Target, a DUF2442 domain-containing protein from Coriobacteriia: MFIKDGIAYAGEPVSGVKVIDAKVVNDLSMLVTFSTGETRLFDAAYLTKLPAFESLANRSVFDAFKIDRGVVTWNDGDIDVAPQEMYVKSFKYETVA

Starting antibody Fv (each chain numbered sequentially, with H: for heavy, L: for light and no prefix for the target): VH: QVQLVQSGAEVKKPGASVKVSCKASGYTSTFYRMNWMRQAPGQGLEWMGWIFSPSGFPTYADKFQGRVTFTLDTSISTAYMELSRLRSDDTAVYYCARPDPYSPGYGFDYWGQGTLVTVSS VL: DVVMTQSPLSLPVTLGQPASISCRSSQSLLSGNGKTYLHWYLQKPGQSPQLLIYLASNRFSGVPDRFSGSGSGTDFTLKISRVEAEDVGVYYCMQTIEIQPTFGQGTKLEIK

A model of the two together, with the target as the first chain:
């Protein structure tokens, strides 16, 4: 699956995973809670290398995300990331003991 | 307390590569961005890029794209910066630095002591 | 890139006197969240940079209260109310409104 102009292009349909909640926790990083019940760490840095997502490198843009019907969006929906893409690119979040 | 300890000074010939290590101790977080800066003699600070733990995904400043590689070895809490095809104007002190992981964008709280890399024929 | 311009580049000061360093950015450092992403560092001779002021006006832990930061938008000032010998070094402003931080050229503070 790949993302172009905020539209996901995929071979197989995604399983229906949705984003329930998100929080910016580091530069270009988010803690994302998915419909699976998991909270995972998403690193968005790779997105800023894609032309349609370059504006995410500005903190005012990145920090102003919204969750619209289970999808994380920026710039009033002009930029989004498919929830499945966000899920597969994220890492399990664990606190250091 | 977080401490960043870098590898020792290096002397290299033009065309060689150098690999600088940065070992972190005093951990309190499962994630962080290790930043790399350099400072040529008598000059200001220049950001080279960062690498994100745990992903290991690097971001390079455009100036260094294609010559620099950042890596992590999380088992020993160490980040590496390798700069290839060295030129005399790469002579600088190289620093690792990281922000507090819970205060994004608030500057760099922790700096390594610096590693002098001298490139001369 | 956000360009950071400091003045003066050299600042000789008499011990016990005040000092003031200016920093100007090519773009606003004020984010929509109300925070101003401008920070000040001191690099003492032979040492790594150390954080003094973050988000324009907040003193970092352990920084003496003779240091203060002010400004918003594109114009910022670092003030030292009474310069001490230990304040010698190079002062840098740095922005983080963009993910790629950029530094001012530095201001070398010396005791005259």
């Amino acid at each position: 699956m790949f993302i172009k102009d905020g539209i996901a292009y995929a071979g197989e349909p995604v399983s229906g995973v949705k984003v329930i909640d998100a929080k910016v926790v580091n530069d270009l990083s988010m803690l994302v809670t998915f419909s699976t019940g998991e909270t995972r760490l998403f690193d968005a840095a790779y997105l800023t290398k894609l032309p349609a997502f370059e504006s995410l490198a500005n903190r005012s843009v990145f920090d102003a995300f919204k969750i619209d019907r289970g999808v994380v969006t920026w710039n009033d929906g002009d930029i989004d990331v498919a929830p499945q893409e966000m899920y597969v690119k994220s890492f399990k979040y664990e606190t250091v003991a | 307390q977080v401490q960043l300890v870098q590898s020792g000074a290096e002397v290299k010939k033009p065309g060689a590569s150098v690999k600088v290590s940065c070992k972190a101790s005093g951990y309190t977080s499962t994630f962080y961005r290790m930043n790399w800066m350099r400072q040529a003699p008598g000059q200001g600070l220049e950001w080279m890029g960062w690498i994100f733990s745990p992903s290991g995904f690097p971001t390079y400043a455009d100036k260094f794209q294609g010559r620099v590689t950042f890596t992590l070895d999380t088992s020993i809490s160490t980040a590496y910066m390798e700069l290839s095809r060295l030129r005399s104007d790469d002579t600088a002190v190289y620093y690792c630095a990281r922000p507090d992981p819970y205060s994004p964008g608030y500057g760099f709280d922790y700096w390594g002591q610096g590693t002098l890399v001298t490139v001369s024929s | 890139d956000v360009v950071m311009t400091q003045s003066p580049l050299s600042l000789p000061v008499t011990l016990g006197q005040p000092a003031s360093i200016s920093c100007r950015s090519s773009q606003s450092l004020l984010s929509g969240n109300g925070k101003t992403y401008l920070h000040w560092y001191l690099q003492k001779p032979g040492q790594s940079p150390q954080l003094l002021i973050y988000l324009a006006s907040n003193r970092f832990s352990g920084v003496p209260d003779r240091f203060s930061g002010s400004g918003s938008g594109t114009d910022f000032t670092l003030k030292i109310s009474r310069v001490e010998a230990e304040d010698v070094g190079v002062y840098y402003c740095m922005q983080t409104i963009e993910i790629q931080p950029t530094f001012g050229q530095g201001t070398k503070l010396e005791i005259k």

All structures and outcomes here are computed predictions, and none has been tested by experiment.

## Round 1

H:S29V changes a CDR-H1 serine with no steady target contact, and H:F57R replaces a CDR-H2 ring lying against Ala45 and Tyr46. Is predicted binding lower or higher afterwards?

Neither; it is essentially the same, and the starting design remains the running best. H:Val29 makes no steady contact either. H:Arg57 still meets Tyr46 and forms a salt bridge with Asp43, but H:Ser55 loses its hydrogen bond to that aspartate, so gain and loss may cancel.

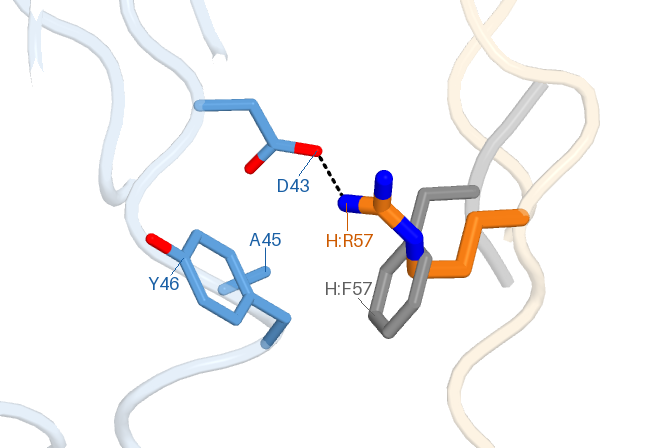
H:F57R beside Asp43, Ala45 and Tyr46, with the old side chain gray, the new one orange and target residues blue. Throughout, dashed lines are the polar contacts of just the one model drawn; a bond that most other predictions lack is treated as absent in the text.

## Round 2

H:G105Q replaces a CDR-H3 glycine whose backbone hydrogen-bonds to Asp27. L:E98T replaces a CDR-L3 glutamate that rests against Asn58 and hydrogen-bonds to it. How would you characterise their impact on the bound state?

It is predicted to be destabilised, and both changes are dropped. The two hydrogen bonds disappear, leaving H:Gln105 grazing Asn26 and L:Thr98 grazing Ala57. H:Phe31 and H:Trp50 also lose some packing. Glutamine may not fit where glycine did, but either change could be responsible.

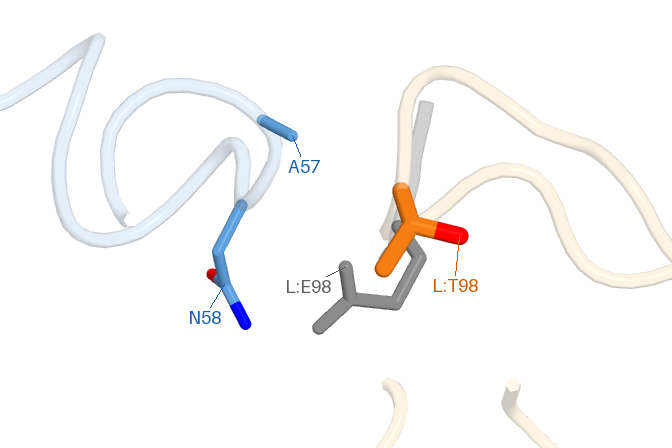
L:E98T with target residues Ala57 and Asn58.

## Round 3

L:E98M puts methionine in place of the same glutamate, the partner of Asn58. Does this raise predicted binding?

It does, and the variant becomes the running best. L:Met98 gives up the hydrogen bond but lies against both Ala57 and Asn58. A long, flexible, nonpolar side chain probably covers this patch well, without the cost of partly burying a charge.

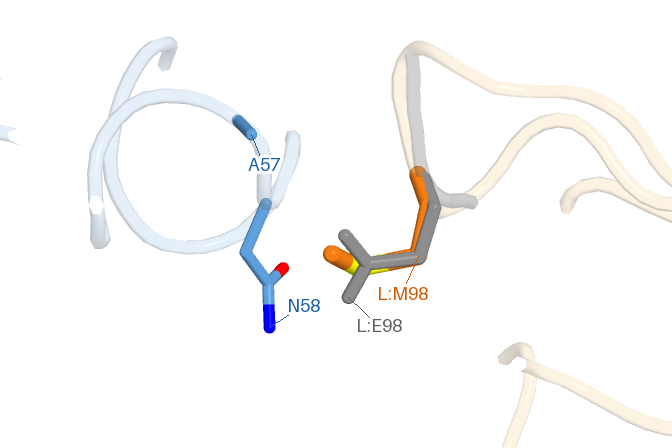
L:E98M with target residues Ala57 and Asn58.

## Round 4

H:R33T removes a CDR-H1 arginine that hydrogen-bonds to the backbone of Asp27 and Leu28 and forms a salt bridge with Asp43. H:F52N removes a CDR-H2 ring touching Ser29, Leu41 and Asp43. Is complex formation favoured or disfavoured?

Favoured, according to the prediction, and both changes join the running best. H:Asn52 hydrogen-bonds to Asp43 and the backbone of Asp27. The backbones of H:Thr33 and H:Tyr32 now bond to Asn26, and H:Pro104 reaches Val24, although H:Gly105 lets go of Asp27. Two smaller side chains may let CDR-H1 settle closer while asparagine takes over some of the arginine's polar work.

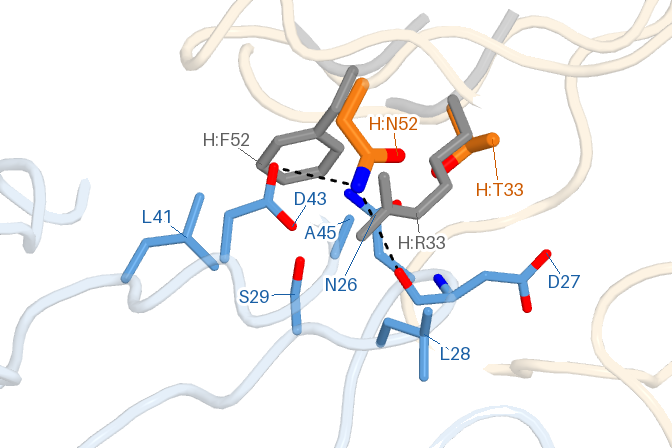
H:R33T and H:F52N among Asn26, Asp27, Leu28, Ser29, Leu41 and Asp43.

## Round 5

H:F31Y adds a hydroxyl to the CDR-H1 ring nestled among Val25, Asn26, Leu41 and Tyr93, while H:N52F removes the asparagine bonded to Asp27 and Asp43. What happens to binding?

Predicted binding decreases sharply, and neither change is kept. H:Tyr31 bonds to the backbone of Lys92 but retains only Leu41 of its old neighbours. H:Phe52 touches Asp43 and cannot replace the asparagine's hydrogen bonds. Both the lost packing and the lost polar contacts may contribute.

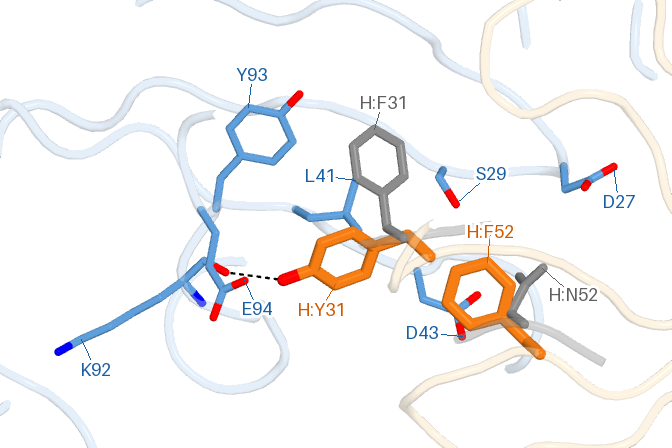
H:F31Y and H:N52F with Asp27, Leu41, Asp43, Lys92 and Tyr93.

## Round 6

In CDR-H3, H:P101I replaces a proline that sits against Asn26 and pairs with it backbone to backbone. H:Y102L replaces a tyrosine that covers Val25 and hydrogen-bonds to Tyr93. Would this variant bind more weakly than the running best, or more strongly?

Much more weakly, the prediction says, so it is set aside. H:Ile101 keeps the backbone bond without the packing, and H:Leu102 only brushes Lys23 and Val25. The loop may depend on proline's stiffness, tyrosine's reach, or both.

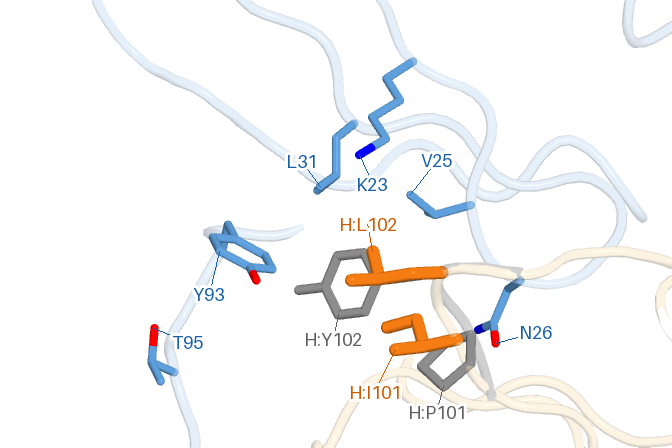
H:P101I and H:Y102L near Lys23, Val25, Asn26 and Tyr93.

## Round 7

H:T33R restores the original arginine in place of the threonine whose backbone bonds to Asn26. Is predicted binding lower or higher afterwards?

Far lower, so threonine stays. H:Arg33 forms a salt bridge with Asp27 and bonds to its backbone, while H:Asn52 loses its own bond to that backbone. H:Tyr32 and H:Pro101 also lose their bonds to Asn26. Arginine seems to compete with H:Asn52, and a new salt bridge apparently cannot repay the disruption.

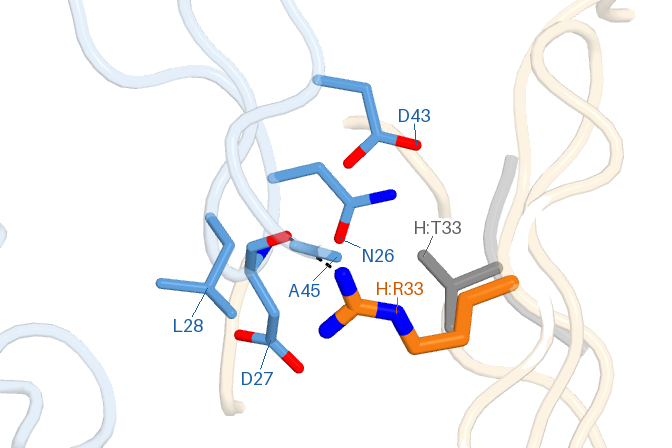
H:T33R with Asn26, Asp27, Leu28 and Asp43.

## Round 8

H:S55I replaces a CDR-H2 serine that hydrogen-bonds to Asp43 and touches Phe91. H:P104S replaces a CDR-H3 proline lying across Val24, Val25 and Asn26. What is the impact on the bound state?

It is predicted to be greatly destabilised, and the running best stands. The variant cannot be placed reliably on the target, so its contacts offer no explanation. On chemical grounds, isoleucine lacks a hydroxyl for Asp43, and serine offers the valines less nonpolar surface than proline.

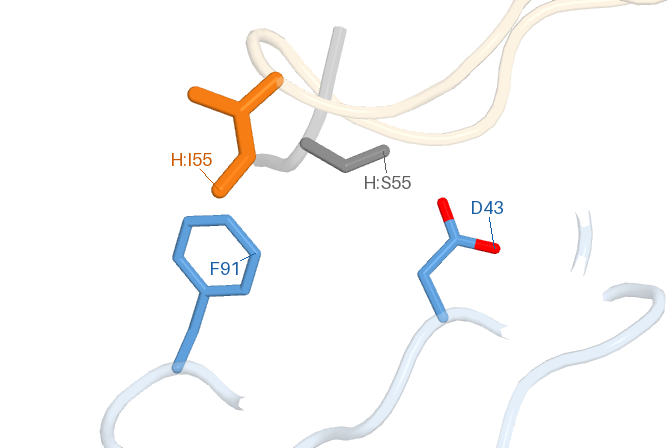
H:S55I near Asp43 and Phe91, with the variant laid onto the earlier design's pose.

## Round 9

H:F31R exchanges the ring among Val25, Asn26, Leu41 and Tyr93 for arginine. L:I97V shortens a CDR-L3 residue paired backbone to backbone with Arg59. Do these changes raise predicted binding?

They don't; they lower it greatly and are discarded. H:Arg31 touches only Leu41 and Tyr93, and H:Tyr32 loses its bond to Asn26. L:Val97 keeps the Arg59 bond. A charge in a largely nonpolar patch is the likelier cause, though this round does not separate the two changes.

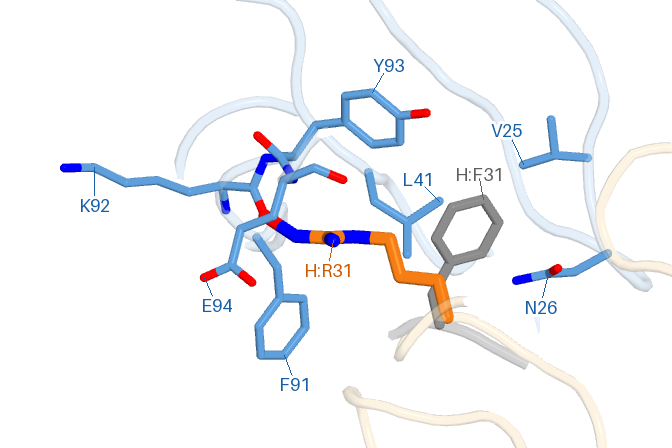
H:F31R among Val25, Asn26, Leu41 and Tyr93.

## Round 10

H:N52F, now alone, replaces the asparagine bonded to Asp43 and the Asp27 backbone. Is complex formation favoured or disfavoured?

Strongly disfavoured in the prediction, so asparagine stays. H:Phe52 leans on Leu41 and Asp43 without either hydrogen bond. H:Phe31 slips off Val25 and Asn26, and H:Tyr32 loses its Asn26 bond. Undoing either half of round 4 is thus very costly, which suggests that H:Thr33 and H:Asn52 work as a pair.

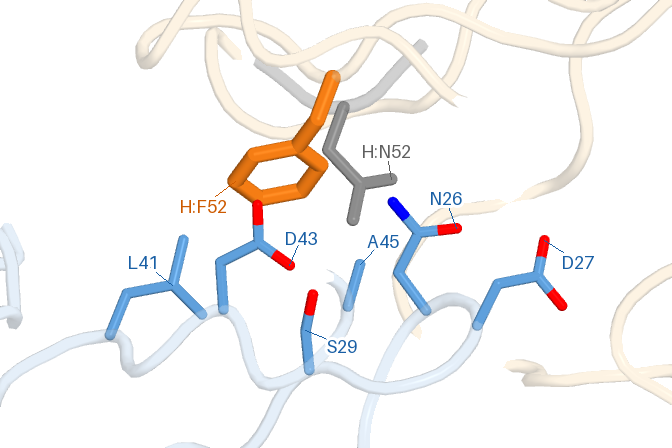
H:N52F with Asn26, Asp27, Ser29, Leu41 and Asp43.

## Round 11

Suppose H:Y32R replaces the CDR-H1 tyrosine whose only steady target contact is a backbone hydrogen bond to Asn26. What happens to binding?

Predicted binding falls steeply, and the change is rejected. H:Arg32 loses that bond and just skims Leu41 and Tyr93. New contacts with Asn26 and Asp27 appear elsewhere, but H:Phe31 comes away from Val25, Asn26 and Leu41. The tyrosine probably supports the loop shape that positions its neighbour.

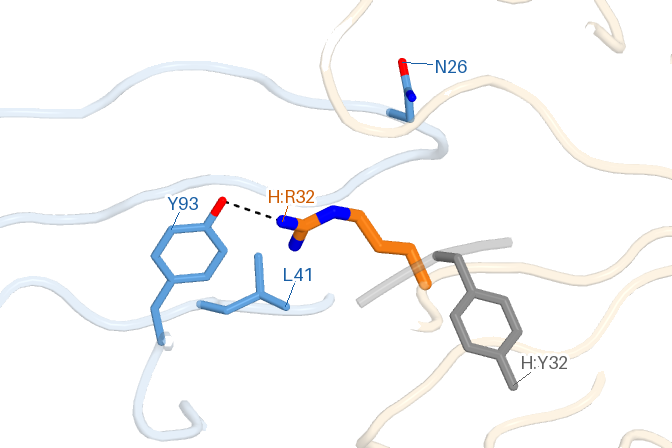
H:Y32R near Asn26, Leu41 and Tyr93.

## Round 12

L:I97L swaps isoleucine for its isomer where the CDR-L3 backbone bonds to that of Arg59. Would this variant bind more weakly than the running best, or more strongly?

Probably neither; the two are predicted to be roughly equal, and isoleucine is retained. L:Leu97 makes the same bond. Because the contact runs through the main chain, a similar side chain presumably serves just as well.

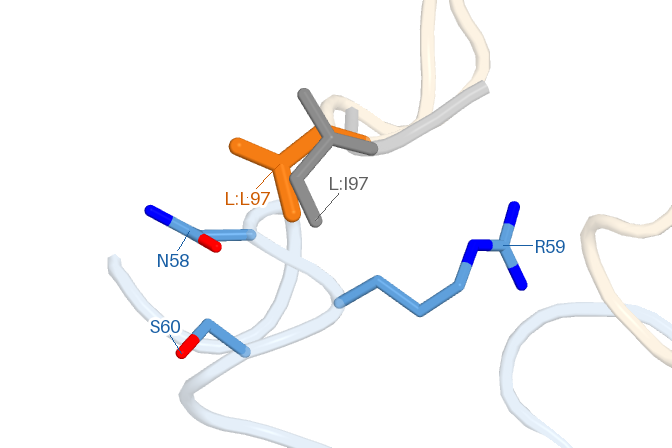
L:I97L beside Asn58, Arg59 and Ser60.

## Round 13

H:Y32Q puts an uncharged glutamine in place of the tyrosine whose backbone bonds to Asn26. Is predicted binding lower or higher?

Lower, though less drastically than with arginine, and tyrosine stays. H:Gln32 makes only glancing contact with Asn26, and the bond is gone. Since both replacements lose it, charge alone seems an unlikely explanation, and the ring may be what holds this backbone in place.

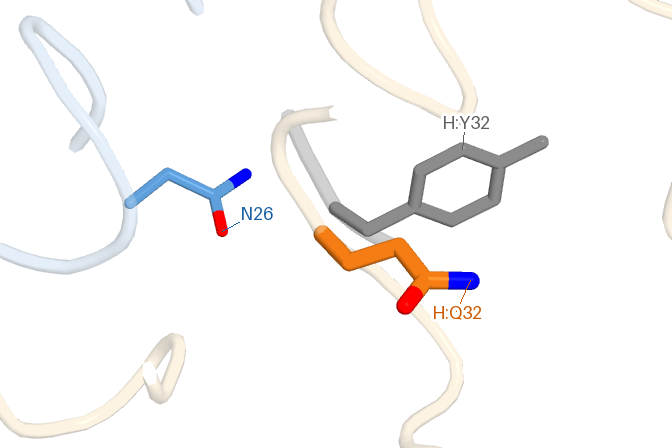
H:Y32Q beside target residue Asn26.

## Round 14

H:F57Y adds a hydroxyl to the CDR-H2 ring against Ala45, Tyr46 and Lys49. H:Y106R changes a CDR-H3 residue with no steady target contact. How would you characterise their impact on the bound state?

It is predicted to be stabilised, and both changes enter the running best. H:Tyr57 covers Ala45 and Tyr46, while H:Arg106 has no lasting contact. H:Asn52 trades its bonds to Asp27 and Asp43 for one to Ser29, H:Gly105 regains Asp27, and Asn26 now rests against H:Thr33 instead of H:Phe31. The benefit may come from this resettling, but the contacts do not show which change drives it.

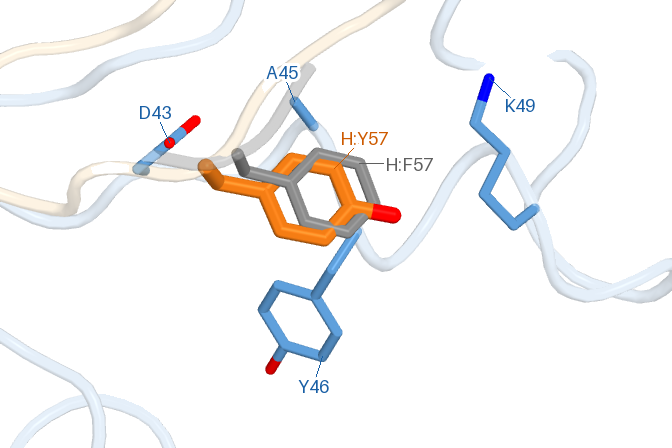
H:F57Y with Asp43, Ala45, Tyr46 and Lys49.

## Round 15

H:Y102H replaces the CDR-H3 tyrosine on Val25, and L:I97L again alters the backbone partner of Arg59. Does the pair raise predicted binding?

It doesn't; it lowers it, and neither change is carried forward. H:His102 hardly reaches Lys23 and Val25. L:Leu97 keeps its bond, although L:Met98 loses Ala57. Since L:I97L alone is neutral on the previous running best, the smaller, more polar histidine is the likelier cause.

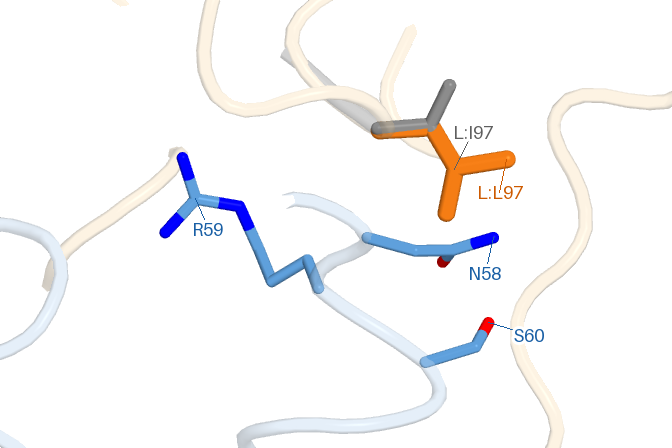
L:I97L with target residues Asn58, Arg59 and Ser60.

## Round 16

H:S55R puts a long, charged side chain in place of the serine that sits against Phe91 and Asp43 and hydrogen-bonds to the latter. Is complex formation favoured or disfavoured?

It is predicted to be heavily disfavoured, so serine stays. H:Arg55 touches Phe91 but forms no salt bridge with Asp43. Although H:Asn52 recovers its earlier bonds, H:Pro54 loses Leu41, H:Tyr57 loses Ala45 and L:Ser31 loses Ser60. Arginine is probably too large for this spot.

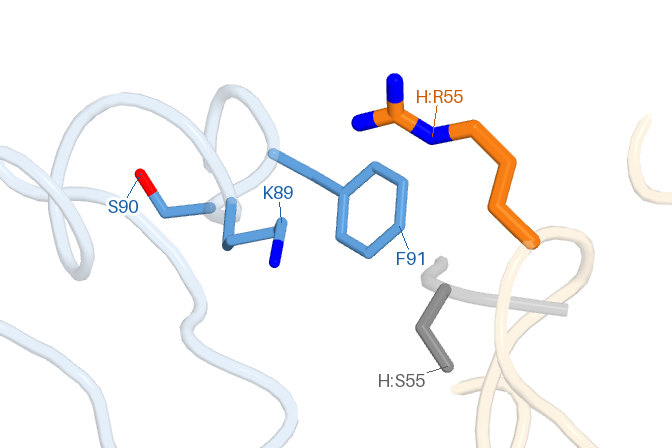
H:S55R near Lys89, Ser90 and Phe91, with the old binder laid onto the new pose.

## What the predictions favour

The best design overall comes from round 14. It carries H:R33T, H:F52N, H:F57Y, H:Y106R and L:E98M, has a confidently modelled interface, and is predicted to bind far better than the start.

Final design: VH: QVQLVQSGAEVKKPGASVKVSCKASGYTSTFYTMNWMRQAPGQGLEWMGWINSPSGYPTYADKFQGRVTFTLDTSISTAYMELSRLRSDDTAVYYCARPDPYSPGRGFDYWGQGTLVTVSS VL: DVVMTQSPLSLPVTLGQPASISCRSSQSLLSGNGKTYLHWYLQKPGQSPQLLIYLASNRFSGVPDRFSGSGSGTDFTLKISRVEAEDVGVYYCMQTIMIQPTFGQGTKLEIK

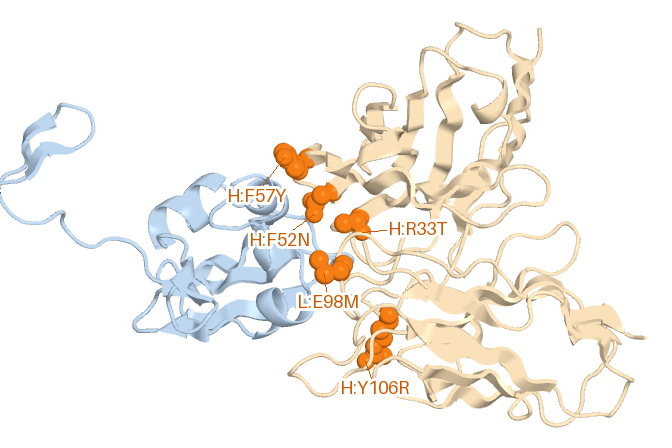
The whole final complex, with the target pale blue, the binder pale orange and side chains that differ from the start as orange spheres.

The predictions favour nonpolar cover for Val24, Val25, Leu41 and Tyr93, supplied by the rings of H:Phe31, H:Pro54, H:Tyr102 and H:Pro104. Around Asn26, Asp27, Ser29 and Asp43, they favour small, neutral, polar side chains, namely H:Ser55 and the pairing of H:Thr33 with H:Asn52, along with backbone bonds from H:Pro101 and H:Gly105. H:Tyr32 is worth keeping, apparently for loop shape.

On the light chain, L:Met98 suits Ala57 and Asn58, while its neighbours hold Ala57 and Arg59 through backbone bonds. There is some latitude at L:Ile97, which tolerates leucine, and at H:Tyr57, whose gain is seen only together with H:Arg106.

The predictions argue against arginine at heavy positions 32 and 55, probably at 31, and at 33 once H:Asn52 is present, even though the target's aspartates seem to invite a positive charge. They also argue against phenylalanine at heavy position 52 alongside H:Thr33 and, less certainly, against shrinking H:Tyr102.